The starting design was an antibody Fv directed at a HutD-family protein from Sphingomonadaceae. All structures and outcomes here are model-based predictions, with no experiment behind them.

Target sequence: MSVTQIIRAGDCPEVAWKNGGGTTREIAVFPPGASMDDFLWRLSMARVERAGAFSTFAGIDRVLAVLDGVLHLSGPALDVRLGGASAPYAFDGSAAVTGEPVDGPVLDLNAMGRRGACHIVMQRLRAGDVAPSRGAGFLVALEAQQLGNSMLERWDCARMDGPLHVMGPSILVQFVQGV

Starting VH and VL: VH: QVQLPESGPRLVKPSETLSLTCSVSGESIISEDLIITWIRQHPGKGLEWIGNIFGNLYSVYSPSLKTRLTISIDTSKNQFYLRLNSATAADTAVYYCARLSVNRNTSGGYHRLMDVWGQGTTVTVSS VL: DIVMTQSPLSLPVTPGEPASISCRSSQSLLNSDGNTRLDWYLQKPGQSPQLLIYLVSNRASGVPDRFSGSGSGTYFTLKISRVEAEDVGVYYCMQNRIFQLTFGQGTKVEIK

Predicted structure:
Amino acid sequence: MSVTQIIRAGDCPEVAWKNGGGTTREIAVFPPGASMDDFLWRLSMARVERAGAFSTFAGIDRVLAVLDGVLHLSGPALDVRLGGASAPYAFDGSAAVTGEPVDGPVLDLNAMGRRGACHIVMQRLRAGDVAPSRGAGFLVALEAQQLGNSMLERWDCARMDGPLHVMGPSILVQFVQGV
Amino acid sequence: QVQLPESGPRLVKPSETLSLTCSVSGESIISEDLIITWIRQHPGKGLEWIGNIFGNLYSVYSPSLKTRLTISIDTSKNQFYLRLNSATAADTAVYYCARLSVNRNTSGGYHRLMDVWGQGTTVTVSS
Amino acid sequence: DIVMTQSPLSLPVTPGEPASISCRSSQSLLNSDGNTRLDWYLQKPGQSPQLLIYLVSNRASGVPDRFSGSGSGTYFTLKISRVEAEDVGVYYCMQNRIFQLTFGQGTKVEIK
């Protein structure tokens, strides 16, 4: 089987931000049980309800994809609008970035990786694509879809252990050993 | 039960590569949770962390050694390796490998402990 | 970098007397999970280091209860209520809040 774990979005605890502007769900972290201070890589979903500054992380690369809604990212070095069709957007974790939902709440997918230890691949896929297996890999379902003998609901994730045939719109995330 | 003997040459000439092996017994090194840590101790001095390898996939190195240091694994031999290029007299030390294990037996908290150490191997860098 | 500073660096003791070692970090060791990531190690003469105390105050398996740890934030203390001859060696504090592990300079405990 090319999947070692199904991670149900509803089973991930939602943690409110201090400023009340949204919530975060941790999907996976490495090493297991690592905190925001000592992870090598982390995959999370965030619900952004109001404009707010992102936390900064020295020495961390970030890649963000919007799952639902439109998010305006702005800061001294960047100014972009991202929606559900936008390519995943890479930026330095130490960058000063504000995220603002444009037309209602936004759900986004965040991959963070420690520079030098790993690098991040994030890619949108469609039904019929083959998701390759490299490093620690995840497939995030954008719609309900079959995966082997399991059904993924919208936003559920599969931890990969080999290539997968994608049955619906999805995002592939890979944390690959760094250079 | 788990043992981590270090081995390698005791004498290394300046500019050559310092190479050490950490042999693991009593535990498989394929586990994602296994973290091997290399620590060194200069003569008469304290302990210095030099690097980790995580789950046989990812390595983190001390900034001062990063450009010369490689930590690697051979799963078929259950061994970890340390290579330090361009050795100098300042690299003379006792080298330890240690297991950084995950522990969850205190109030459900996650933490990592260096609970198993090798006996150490002395490396002298001298012409 | 998180710098760890121990005091004193040398601690001559008489058996049966108490001993106290302090450790200061350049940054808070409070982790985002609520734990404070400060450990203590003992290196007896001619031996490898051994874990003594983890997460500030928890004794490792087999460590006698004459050893205790306390502290928070950036300041920590290891106490030995009554020193025994077997307690000689070098004591190190270590932070484990970030992956770049750092140790204090060591405190050499020896019999007067």

Numbering runs sequentially along each chain. In CDR-H2, VH F54 and Y58 covered a largely hydrophobic patch around the target's F30 and L40, with Y58 also hydrogen bonding to W41 and the F175 backbone. The other loops gathered around the target loop from P31 to D38. VH Y110 rested on P32 and G33, VL N31 and S32 hydrogen bonded along S35 to D37, and VH R112, VL R37 and VL R97 formed salt bridges with D37 or D38. VH E32 paired with the target's R159. This design was the first template, the best so far on which each variant was built.

Carrying D to N at VL position 33, the binder was predicted to bind far more strongly than the template. D33 had made no steady contact, whereas N33 lay against the target's S35. Nearby, VL N31 traded its hydrogen bond to S35 for packing, and VL S32 settled against M36. Removing a negative charge near the target's acidic D37 and D38 may have let the loops fit more closely. This variant became the template.

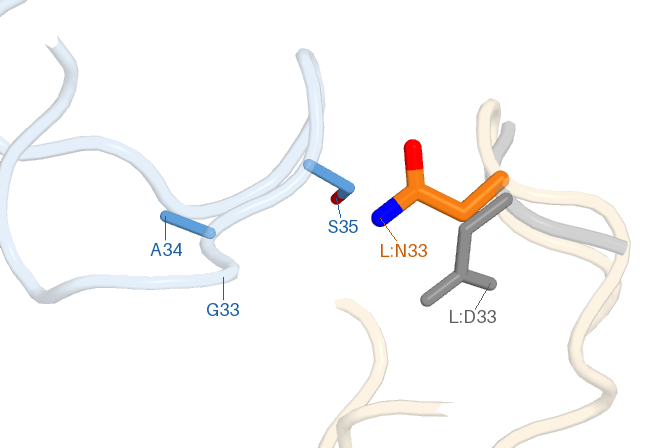
D to N at VL position 33, with the old side chain gray, the new one orange and the target's G33, A34 and S35 blue. The close-ups each come from a single predicted structure, whose polar contacts are dashed; the discussion ignores those that don't recur across predictions.

The next variant combined F to G at VH position 54, L to Y at 57 and Y to V at 110, and in predicted binding the template held a large advantage. G54 lost the ring's contacts with the target's F30, P31 and L40, and V110 reached G33 but not P32. Y57 hydrogen bonded to the target's D161, but the pose shifted and VH Y58 lost its bonds to W41 and F175. Losing aromatic surface was a plausible cause.

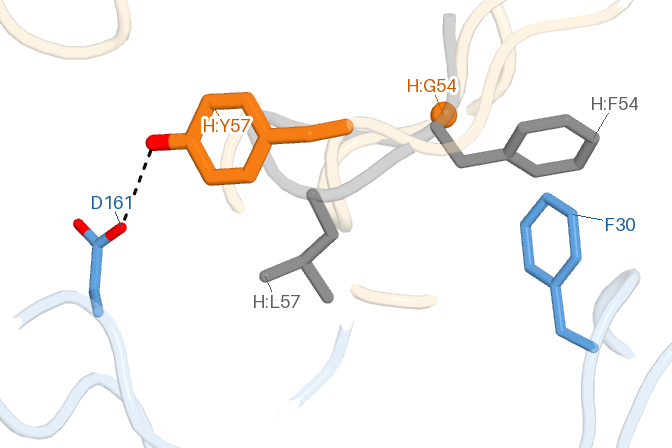
L to Y at VH position 57 and F to G at 54 near the target's F30 and D161, with the old binder laid onto the new pose.

The outcome of S to T at VL position 32 was no real change in predicted binding. Threonine kept serine's hydrogen bonds to the target's M36 and D37 and its packing on M36. The hydroxyl was preserved and the added methyl apparently offered nothing, so serine stayed.

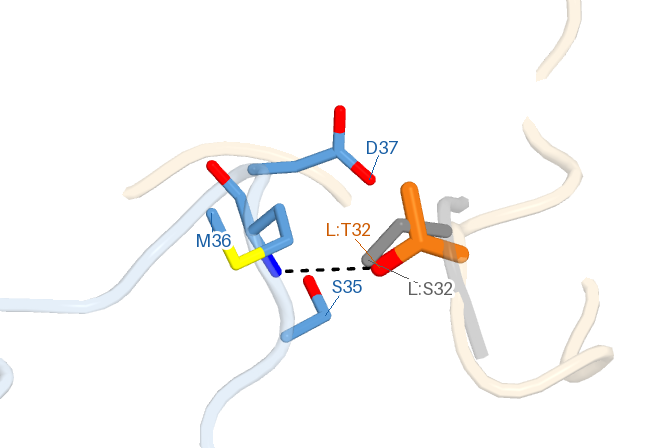
S to T at VL position 32, beside the target's S35, M36 and D37.

Taken together, L to Y at VH position 57, Y to L at 58 and R to F at 112 appeared to disfavor binding strongly in the model. L58 retained only the target's F30 and L40, while Y57 took over the hydrogen bond to W41. F112 merely grazed P31 and could not reproduce arginine's bond to the P32 backbone. CDR-L1 also lost packing on S35 and M36, so the damage was spread across the interface.

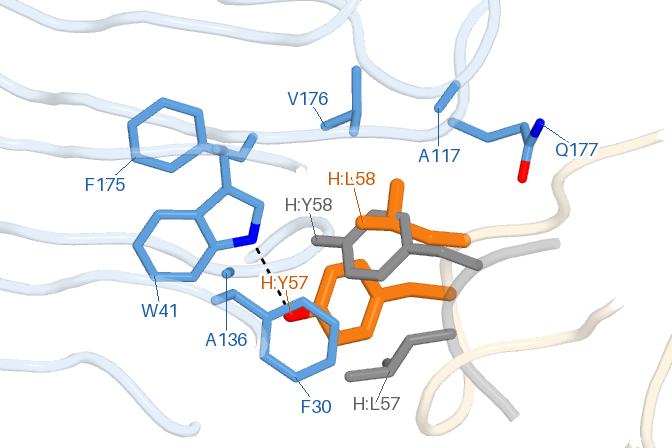
Y to L at VH position 58 and L to Y at 57, with the target's F30, W41 and F175 to Q177.

R to K at VL position 97 and F to T at 99, when placed in the template, shifted predicted binding favorably. K97 still lay against the target's D37, though without arginine's salt bridge. T99 kept phenylalanine's contact with R114 and added D38. A small polar residue may have suited these charged neighbors better than a ring. Both replacements were carried forward.

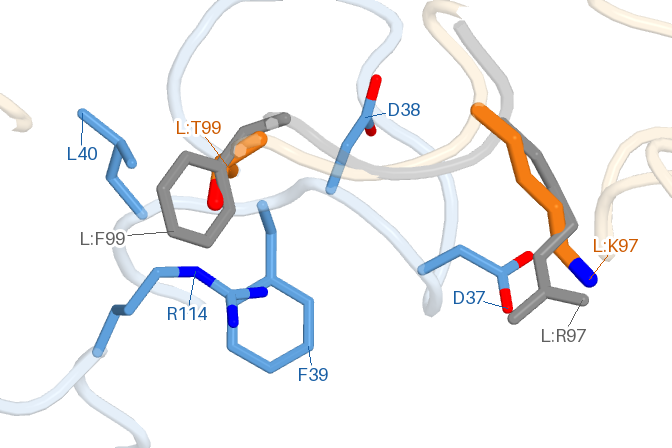
F to T at VL position 99 and R to K at 97, with the target's D37 to L40 and R114.

With E to R at VH position 32 and Y to N at 110, the binder was expected to bind far more weakly than the template. No reliable pose emerged. E32 only brushed the target in this template, but an arginine there might have been repelled by the target's R159. Asparagine also removed the ring that had covered P32 and G33.

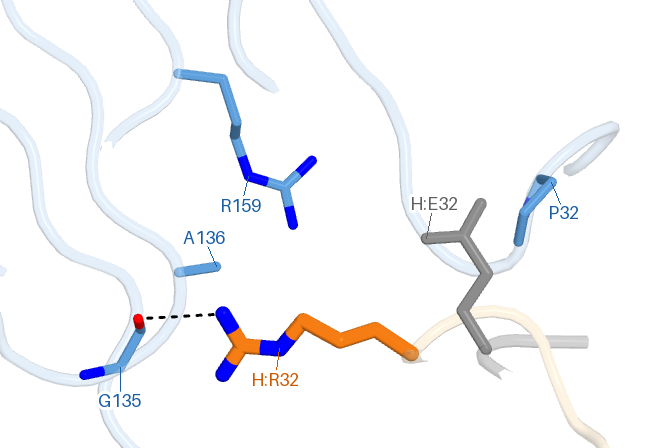
E to R at VH position 32, with the target's P32, G135, A136 and R159.

Against the template, F to Y at VH position 54, L to A at 57 and S to T at 59 had the advantage in predicted binding. Y54 preserved the aromatic packing on the target's F30, P31 and L40. A57 lost leucine's backbone hydrogen bond to Q177, and T59, like serine, only skimmed G116 and A117. The gains lay elsewhere: VH Y58 bonded to the A136 backbone and VH E32 met P32, suggesting a subtle reseating of the loops. All three replacements entered the template.

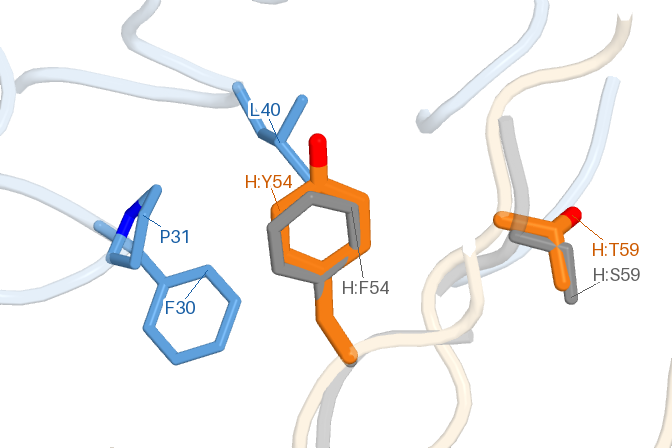
F to Y at VH position 54 and S to T at 59, with the target's F30, P31 and L40.

The result of I to S at VH position 30, G to A at 55 and N to G at 56 was a predicted gain in binding. Position 30 made no steady contact either way. A55 rested on the target's F30, which glycine had hardly reached, and G56 kept the hydrogen bond to Q177, a backbone interaction needing no side chain. VH Y58 gained packing on F175 but lost its bond to W41, and VH V60 left L40. A snugger fit of CDR-H2 may have outweighed these losses, and the variant became the template.

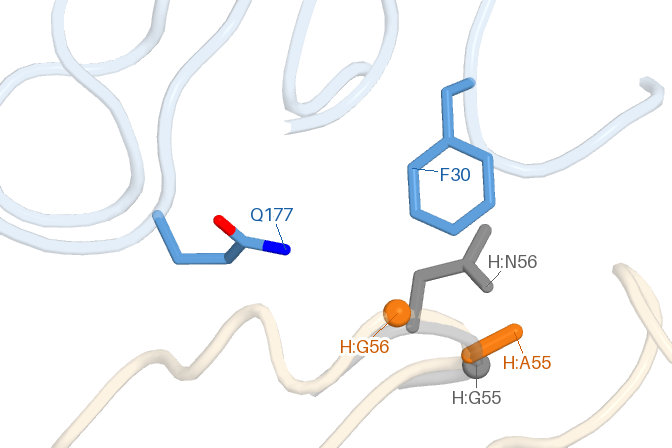
N to G at VH position 56 and G to A at 55, with the target's F30 and Q177.

As a pair, D to Y at VH position 33 and S to K at 101 appeared neutral for predicted binding. Y33 lay on the target's P32, which aspartate had only grazed, while position 101 still made no steady contact. VH R112 and VL R37 gained salt bridges to D38, but VH E32 lost its own to R159, and other contacts with P31 and P32 lapsed. The changes seemed to cancel, and neither replacement was kept.

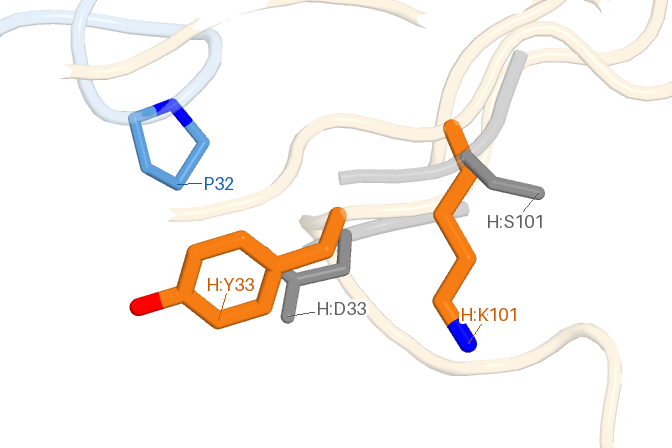
D to Y at VH position 33 and S to K at 101, with the target's P32.

Y to L at VH position 58 and V to I at 102 left predicted binding about where it was. L58 held the target's F30, L40, C118 and Q177, but gave up W41, F175 and tyrosine's hydrogen bonds. I102 came only within grazing distance of P32. This tie suggested that hydrophobic bulk could do much of tyrosine's work, and that leucine alone need not explain the earlier loss with L58. The template was retained.

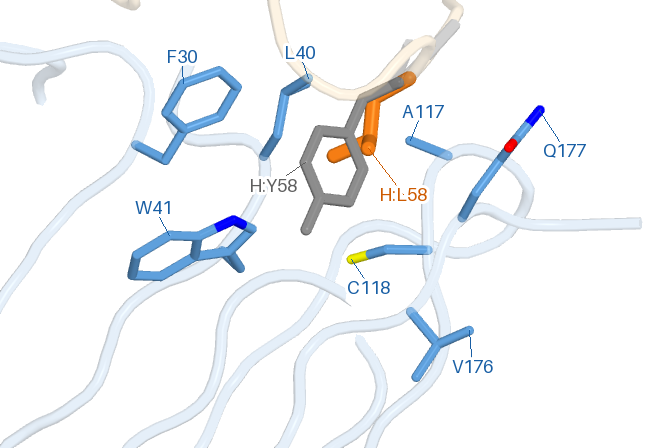
Y to L at VH position 58, among target residues including F30, L40, W41 and C118.

Bearing T to L at VH position 59, S to I at VL position 32 and I to N at VL position 98, the binder had a far weaker predicted interaction than the template. The model could not place it with confidence. VH T59 and VL I98 had been marginal contacts, whereas VL S32 had hydrogen bonded to the target's M36 backbone. Losing that hydroxyl was a reasonable suspect, though it was not isolated.

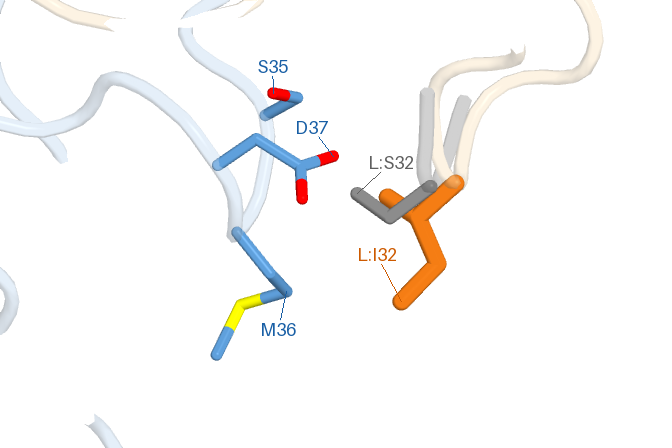
S to I at VL position 32 beside the target's S35 to D37, with the variant laid onto the earlier design's pose.

Another variant joined I to W at VH position 35, Y to T at VH position 58 and N to L at VL position 31, and the predicted advantage went to the template by a wide margin. No dependable pose was found. Tryptophan may have crowded the target's P31, where isoleucine had fitted. Threonine was probably too small to cover the F30 patch, and leucine put a nonpolar group beside S35.

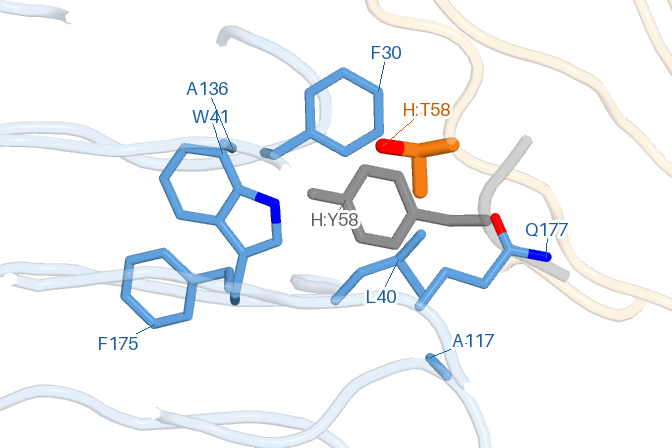
Y to T at VH position 58, with target residues including F30, L40, W41 and F175.

Y to F at VH position 58, Y to I at VH position 110 and S to I at VL position 32 brought a large predicted loss of binding. F58 kept most of tyrosine's packing but not its hydrogen bonds, and I110 no longer reached the target's P32. I32 touched M36 without bonding to M36 or D37, while VL N31 and N33 came away from the target loop. Since leucine had been tolerated at VH position 58, the other replacements seemed likelier causes.

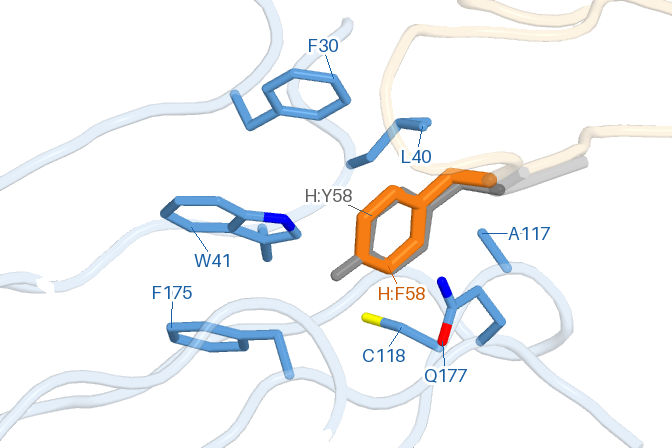
Y to F at VH position 58, with target residues including F30, W41, C118 and F175.

In combination, Y to E at VH position 58 and T to Y at VL position 99 appeared strongly unfavorable to predicted binding. The pose became too uncertain to read. Glutamate would have brought a charge into the target's hydrophobic patch, a costly place to shed its water, while tyrosine returned a bulky ring to the space by D38 and R114.

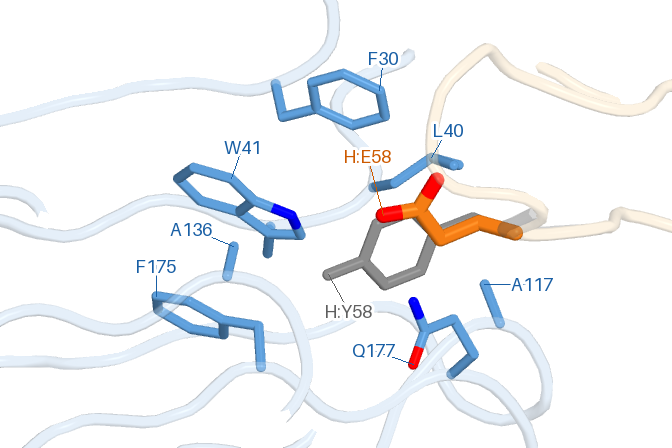
Y to E at VH position 58 near the target's F30, L40 and W41, with the variant laid onto the earlier design's pose.

The best design overall was therefore the template carrying VH S30, Y54, A55, G56, A57 and T59 with VL N33, K97 and T99. It had a confidently modelled interface and was predicted to bind far better than the start.

Final VH and VL: VH: QVQLPESGPRLVKPSETLSLTCSVSGESISSEDLIITWIRQHPGKGLEWIGNIYAGAYTVYSPSLKTRLTISIDTSKNQFYLRLNSATAADTAVYYCARLSVNRNTSGGYHRLMDVWGQGTTVTVSS VL: DIVMTQSPLSLPVTPGEPASISCRSSQSLLNSNGNTRLDWYLQKPGQSPQLLIYLVSNRASGVPDRFSGSGSGTYFTLKISRVEAEDVGVYYCMQNKITQLTFGQGTKVEIK

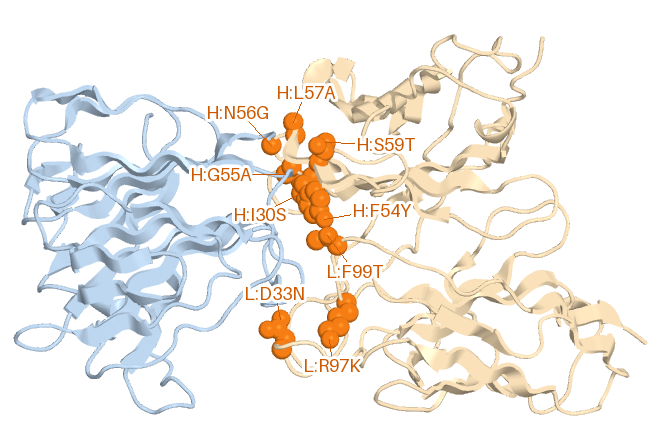
The final complex, with the target pale blue, the binder pale orange and side chains that differ from the start as orange spheres.

For this target, the predictions favored hydrophobic cover over F30 and L40: an aromatic residue at VH 54, and tyrosine at VH 58 with leucine a possible substitute. Small residues at VH 55 to 57 suited the approach to F30 and Q177. Along the target's P31 to D38 loop, they favored tyrosine at VH 110, arginine at VH 112, serine or threonine at VL 32 and, most clearly, neutral asparagine rather than aspartate at VL 33. Lysine at VL 97 with threonine at VL 99 suited the charged edge, although extra salt bridges did not reliably help. The changes to avoid, judged only from combined replacements, were removing the ring at VH 54 or 110, a small polar or charged residue at VH 58, isoleucine at VL 32, and a positive charge at VH 32 near the target's R159.